Mutating a nanobody against a MarR family regulator

The target was a MarR family transcriptional regulator from Spirochaetia.

Target sequence: MYTSLARYLAILHRHNQRYLNQVLKPYSLTSGEVGFLMSLYQAEGQTQEELSTALVIDKAATARALKVLIDKGFVTRTQDERDKRCNRIHLTEHAKALEAELTNRVRRWNQNLTERLGKELYEQICAHLASIQKELS

Starting nanobody, numbered sequentially along the chain: QVQLQESGGGLVQAGGSLRLSCAASGNTFSLNTMGWYRQAPGKEREFVAAITRAGVASYADSVKGRFTISRDNAKNTVYLQMNSLKPEDTAVYYCASTAKEYWGQGTQVTVSS

Backbone model:
């Protein structure tokens, strides 16, 4: 009997999205927005194109999410001096002050999975998925 | 455009309280996150607190638990309730928009020991 990894990934992704929307509601953030913040907490000053590529989200959806984050006061956008087509995205002090809280909320999903699977198995799964993701980039 | 006007500063003894107000006028409907910043003599301006239109607040570590930011969207006004004030809180307090494109003129807060 064949197990469909694609089906499980799709279903778990939807559960993760639902979880994130629920726990981020007090911050007026959604699952579609928080991924950009998590990427920026790792490396501030990325361009819109770099964020789109890193998250594998199309350019139009990226622009819409970033506009929402700008409107909500989490990021600002500056034009690159040498390339006016290039916009760099920066975290506001509001976003930086909330980093620990938001990261903790996002990380709790993974902590729950670790508890269910055990640390060793969880890490093995992540390592294999990361290897596949790197090859597909 | 947007104009920001702070009020409520003054002289207060350590341990006391003050409430600052920031009234916004002009094209204020586009304003989202507003914040308070402060600058003491000889120091760089520092972040104090910010609040989104939806009421989501954030604070600098130095003021957590002592200061509370709030807003009244109908009045286009943001407030900073400052409790348990310390001499180290002495500064000019500025109200500003998220992108720091609009600033008030500042209000002096002086905390005496």
């Amino acid at each position: 009997m064949y197990t469909s990894l694609a089906r499980y990934l799709a279903i778990l992704h939807r559960h993760n999205q639902r979880y994130l929307n629920q726990v981020l509601k007090p911050y007026s953030l959604t699952s579609g927005e928080v991924g950009f913040l998590m990427s920026l907490y790792q490396a501030e000053g990325q361009t819109q194109e770099e964020l789109s590529t890193a998250l594998v989200i199309d350019k139009a959806a990226t622009a819409r999410a970033l506009k929402v984050l700008i409107d909500k006061g989490f990021v600002t956008r500056t034009q690159d001096e040498r390339d006016k087509r290039c916009n760099r995205i920066h975290l506001t002090e509001h976003a930086k002050a909330l980093e620990a809280e938001l990261t903790n909320r996002v990380r709790r999903w993974n902590q729950n999975l670790t508890e269910r699977l055990g640390k060793e198995l969880y890490e093995q799964i992540c390592a294999h998925l990361a290897s596949i993701q790197k090859e597909l980039s | 455009q947007v104009q920001l006007q702070e009020s409520g500063g003054g002289l207060v003894q350590a341990g006391g309280s003050l409430r600052l107000s920031c009234a916004a006028s002009g094209n204020t409907f586009s304003l989202n996150t507003m914040g308070w910043y402060r600058q003491a003599p000889g120091k760089e301006r520092e972040f104090v607190a910010a609040i989104t239109r939806a009421g989501v607040a954030s604070y600098a570590d130095s003021v957590k638990g002592r200061f509370t930011i709030s807003r009244d969207n109908a009045k286009n006004t943001v407030y900073l309730q400052m409790n348990s004030l310390k001499p180290e809180d002495t500064a000019v307090y500025y109200c500003a928009s998220t992108a720091k494109e609009y600033w008030g003129q500042g209000t002096q807060v002086t905390v005496s020991s």

All structures and binding effects here are model predictions, and experiments might show otherwise.

The first variant, T52Y in the nanobody's CDR2, scored far below the starting design. T52 had rested against H94, in a target helix, but with tyrosine the model could not place the nanobody reliably. The large ring probably did not fit where threonine had, and the starting design remained the running best.

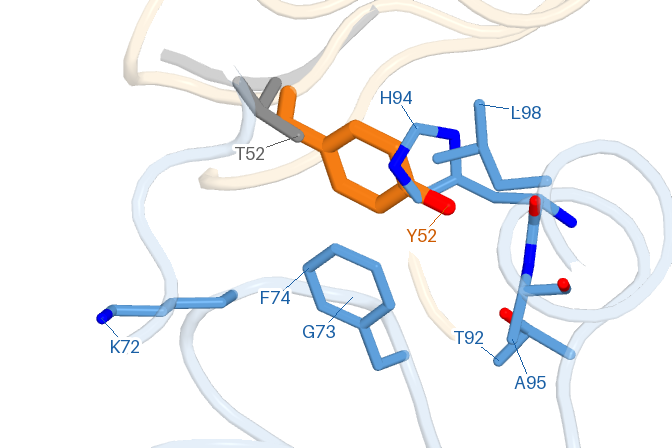
T52Y laid onto the earlier pose near target K72, F74 and H94, with the old side chain gray, the new one orange and target residues blue. Each close-up shows one of several predicted models, with close polar atoms joined by dashes; some don't hold up in repeat predictions, and the text doesn't count them.

A57Y, also in CDR2, left predicted binding essentially unchanged. Alanine had only grazed target H94 and L98, and tyrosine did likewise, although nanobody T98 gained a contact with target T92. Position 57 seemed to tolerate a ring without making use of it, and the mutation was not kept.

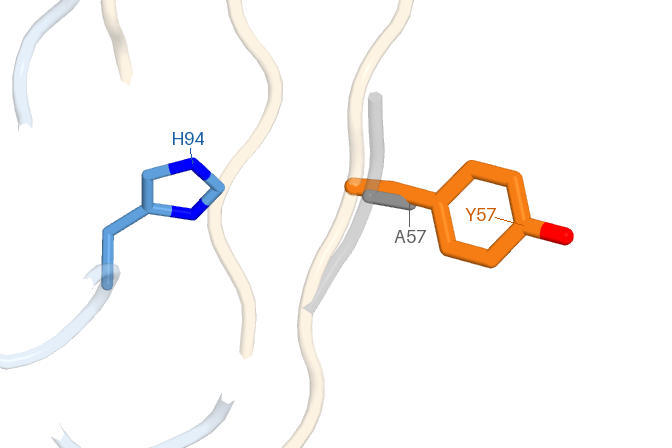
A57Y beside target H94.

The CDR3 mutations T98Y and A99Q were together predicted to diminish binding. Nanobody T98 had lightly touched target G73 and T92, and A99 had brushed target T76. With both enlarged, the position of the nanobody became uncertain. Crowding was a plausible cause, though it could not be assigned to either mutation.

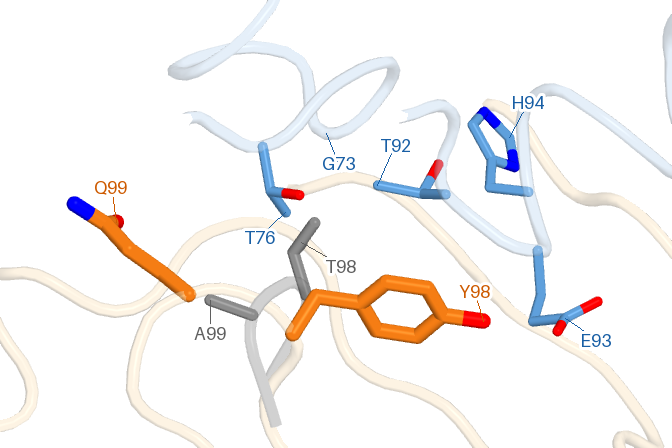
T98Y and A99Q near target G73, T76 and T92.

With T33Q in CDR1, predicted binding was greatly reduced. T33 had hydrogen-bonded to the backbone of target K72 while packing against target H94, linking two helices. The variant gave no dependable complex. Glutamine can also form hydrogen bonds, but its amide sits farther from the main chain and may have overshot the site that the threonine reached.

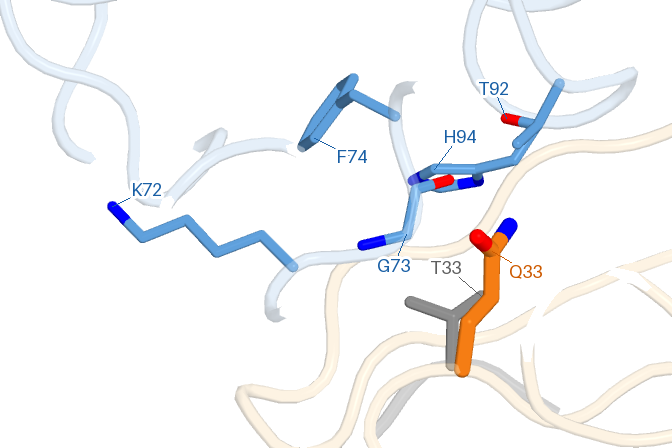
T33Q laid onto the earlier pose, with target K72, G73 and H94.

A54E in CDR2 scored above the starting design and became the running best. Alanine had made only a glancing contact with target S28, whereas glutamate lightly touched both S28 and K72 of the target. A negative charge near that lysine may have supplied some attraction, although no salt bridge appeared.

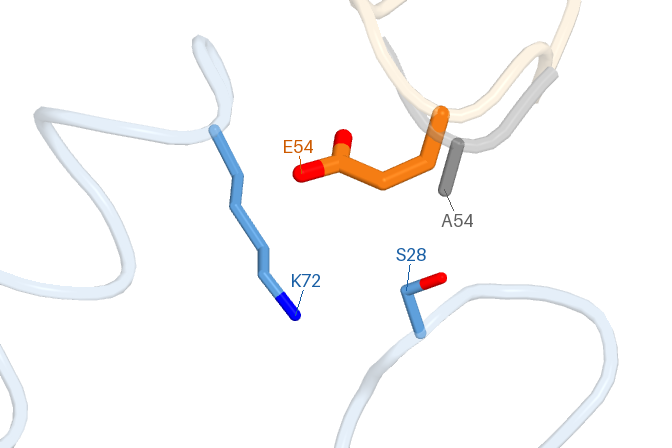
A54E with target S28 and K72.

On this new background, T98G in CDR3 made the nanobody less likely to bind, by the model. In the running best, T98 packed against the target loop residue T92, while glycine held no consistent contact. Removing the side chain probably cost that packing and may also have loosened CDR3, so threonine stayed.

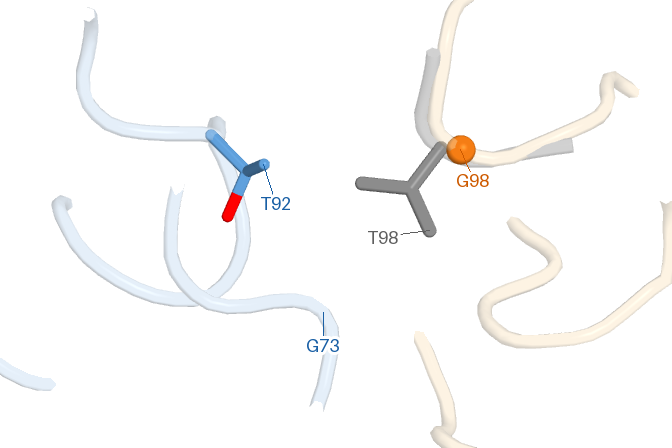
T98G near target G73 and T92.

A variant combining N32S in CDR1 with A50R in CDR2 scored far below the running best. N32 had packed against target D71 and hydrogen-bonded to its backbone, and A50 had lain against target H94. The model found no convincing arrangement for the variant. Serine may have been too short for the hydrogen bond, or arginine too large beside the histidine, but the pair could not distinguish these explanations.

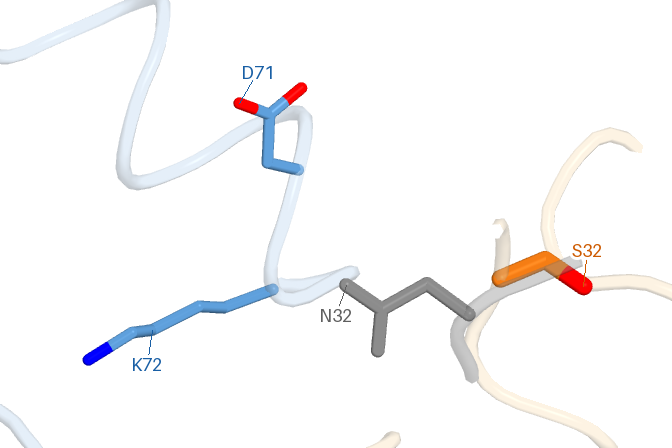
N32S laid onto the earlier pose beside target D71 and K72.

K100I in CDR3 was predicted to diminish binding sharply. K100 had formed a salt bridge with target E93, which an uncharged isoleucine cannot make, and the nanobody could no longer be placed with confidence. As the only mutation in this variant, it suggested that the charge pair was an important anchor.

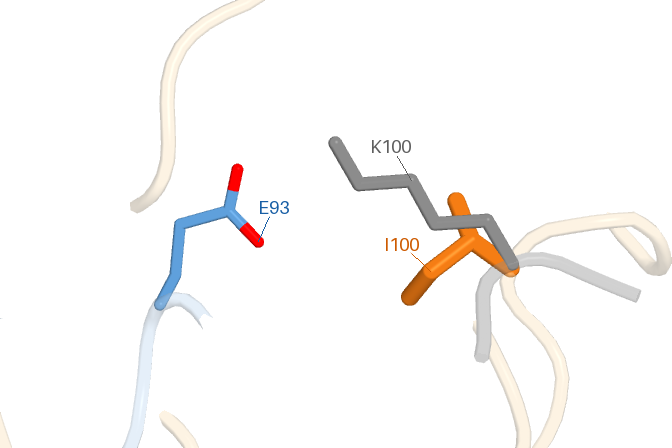
K100I laid onto the earlier pose, with target E93.

When T33S in CDR1 was paired with S58W in CDR2, predicted binding was again greatly reduced. T33 had contacted target K72 and H94, while S58 had hydrogen-bonded to target H94 and packed against both it and target L98. No trustworthy complex emerged. Serine lacks threonine's methyl group, and tryptophan replaces a small hydroxyl side chain with two fused rings, so either could have disturbed the fit around the histidine.

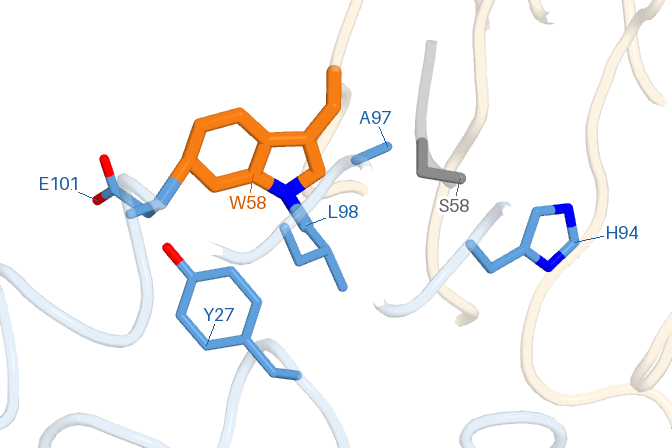
S58W among target Y27, H94, A97, L98 and E101.

T98V with K100S, both in CDR3, scored far below the running best. T98 had packed against target T92 and K100 had paired with target E93, but the variant's binding geometry was unresolved. Losing the positive charge would fit the earlier K100I result, although this pair did not reveal what valine itself contributed.

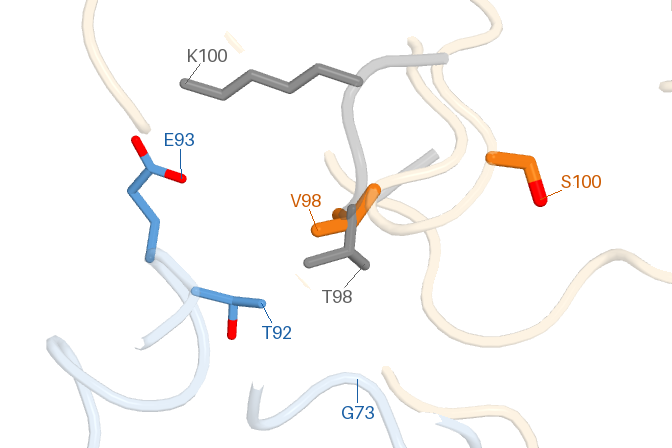
T98V and K100S laid onto the earlier pose near target G73, T92 and E93.

N32Y in CDR1 and A99S in CDR3 together reduced predicted binding. Y32 packed against target D71 and K72 but lacked asparagine's hydrogen bond to the D71 backbone, and S99 lost alanine's faint contact with target T76. The broader packing may have been a poor exchange for a hydrogen bond, though the serine could also have been responsible.

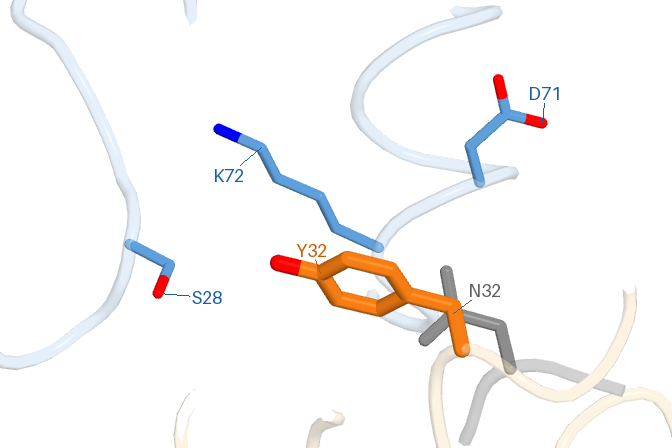
N32Y with target S28, D71 and K72.

The variant carrying T33W in CDR1 and Y59W in CDR2 was less likely to bind, by the model. T33 had linked target K72 and H94, whereas Y59 had only skimmed target A97. With two tryptophans, no reliable placement was found. The closer involvement of position 33 made it the likelier cause, but the mutations were not separated. The running best still carried only A54E.

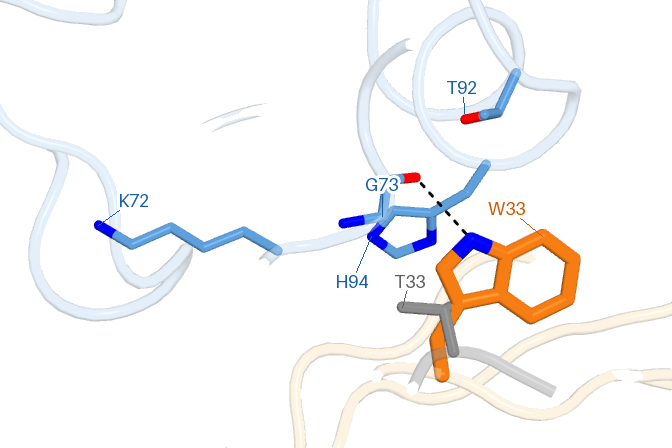
T33W near target K72, G73, T92 and H94.

F29D in CDR1 together with A99N in CDR3 was predicted to boost binding, and both joined A54E in the running best. Neither phenylalanine nor aspartate at position 29 made a lasting contact with the target, and N99 brushed target T76 much as alanine had. Both mutations made the nanobody more polar, but the contacts did not explain the gain or show which one produced it.

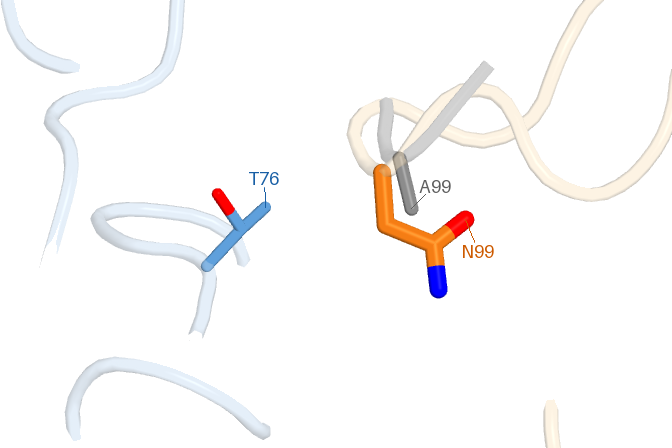
A99N beside target T76.

S58Q in CDR2 scored far below this new running best. Serine had supplied a hydrogen bond to target H94 and packing against target H94 and L98, while glutamine left the model without a credible complex. Polarity alone was evidently insufficient. In line with the earlier variant containing S58W, the position appeared to need a short side chain.

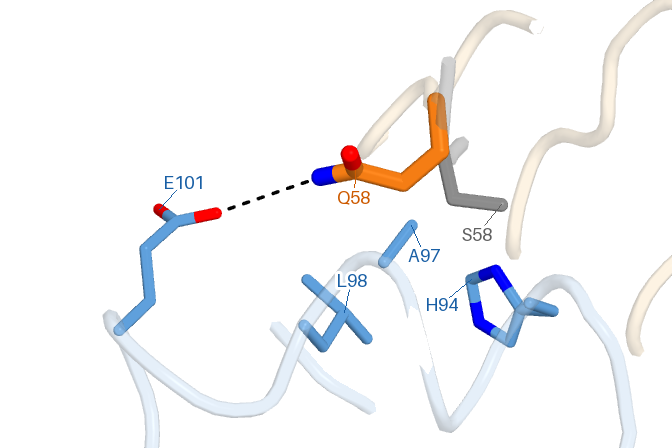
S58Q with target H94, A97, L98 and E101.

With the CDR2 mutations E54R and V56Q, predicted binding was greatly reduced. E54, which by now packed against target S28, gave way to an arginine lying against target K25. Q56 kept valine's contact with target Y27 and added target P26.

The changes spread across the interface. Nanobody T52 gained a hydrogen bond to the target P26 backbone, and nanobody N32 and F47 gained packing against target K72 and H94, respectively. However, nanobody T52 and S58 both stopped packing against H94. This rearrangement, or the positive arginine beside a lysine, may have outweighed the new contacts.

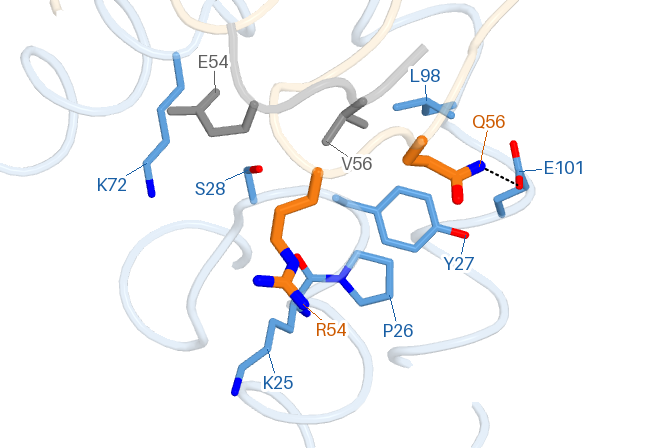
E54R and V56Q near target K25, P26, Y27 and S28.

V56Y in CDR2 combined with T98I in CDR3 made the nanobody far less likely to bind, by the model. Y56 spread over target P26, Y27 and S28, where valine had packed only against Y27. I98 pressed against target G73, T92 and H94, where threonine in the running best only grazed the first two. Meanwhile, nanobody N32 lost its packing against target D71. The larger side chains may have gained their contacts by displacing CDR1, and neither was kept.

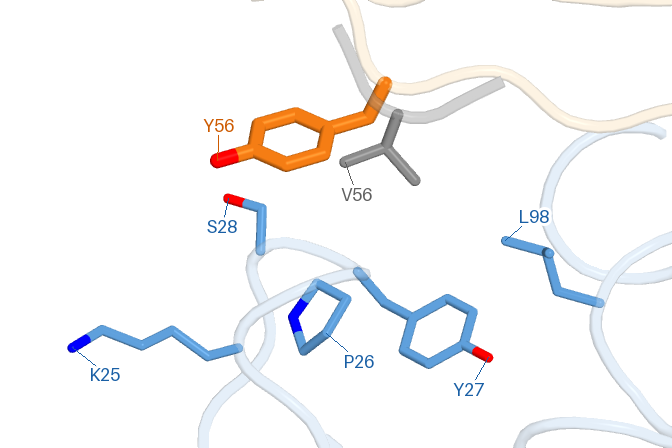
V56Y with target P26, Y27 and S28.

T98V alone improved predicted binding and was carried into the running best. Threonine's light contacts with target G73 and T92 gave way to valine packing against G73. The two side chains have nearly the same shape, but valine has a methyl in place of the hydroxyl, which probably suited the surface of this loop glycine without adding bulk. The result also pointed to K100S as the likely problem in the earlier pair, although the background had since changed.

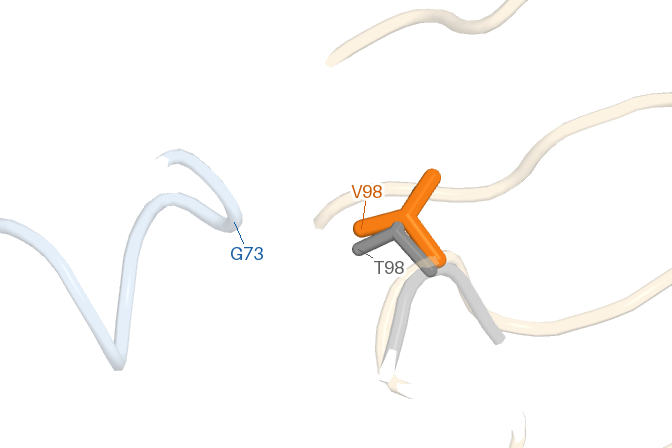
T98V beside target G73.

T33L in CDR1, together with the CDR3 reversion V98T, scored below the running best. L33 packed against target G73 and H94 but lost the hydrogen bond to the target K72 backbone. The restored T98 made no stable contact, giving up valine's packing against G73. Since the reversion undid a favorable mutation, the decline could not be attributed to leucine alone.

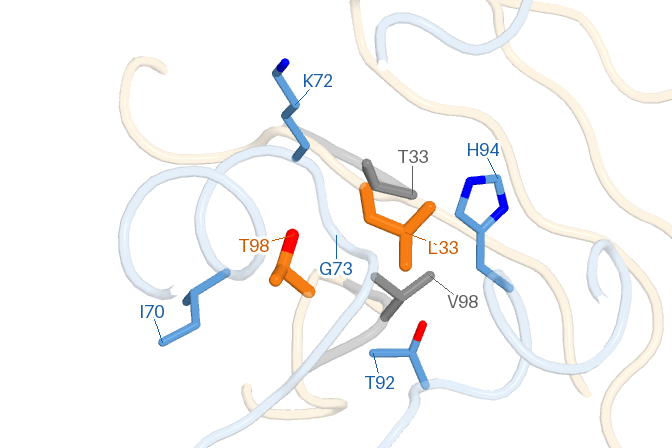
T33L and V98T near target K72, G73, T92 and H94.

The best design overall carried F29D, A54E, T98V and A99N. It scored far above the starting nanobody, and its interface was predicted with moderate confidence.

Final sequence: QVQLQESGGGLVQAGGSLRLSCAASGNTDSLNTMGWYRQAPGKEREFVAAITREGVASYADSVKGRFTISRDNAKNTVYLQMNSLKPEDTAVYYCASVNKEYWGQGTQVTVSS

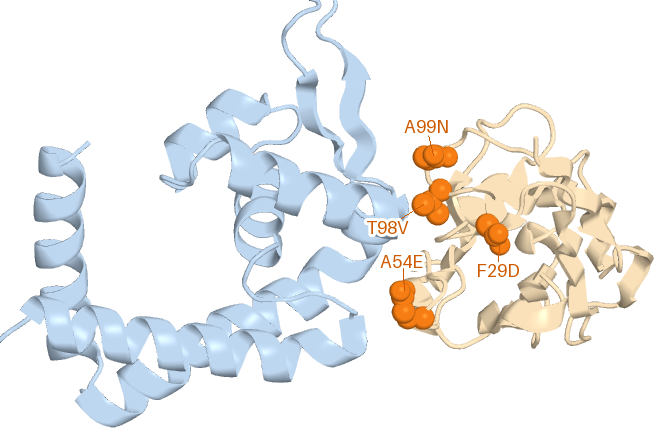
The final complex, with the target pale blue, the nanobody pale orange and side chains that differ from the start as orange spheres.

Against this target, the predictions favored a binder that surrounded target H94 with small side chains: T33, A50, T52 and S58. Short polar residues supplied the hydrogen bonds, from N32 and T33 to the target backbone at D71 and K72, and from S58 to H94 itself. A positive charge at nanobody position 100 paired with target E93. Nonpolar packing completed the interface, with nanobody F47 against target E93, V56 against target Y27 and V98 against target G73.

The predicted gains came from positions that began with little or no contact: glutamate at 54, a compact hydrophobic residue at 98, and the unexplained pair D29 and N99. The predictions disfavored long or bulky side chains around target H94, removal of the side chain at nanobody position 98, and loss of the K100 charge. They also disfavored variants that gained packing while giving up established contacts with target D71, K72 or H94.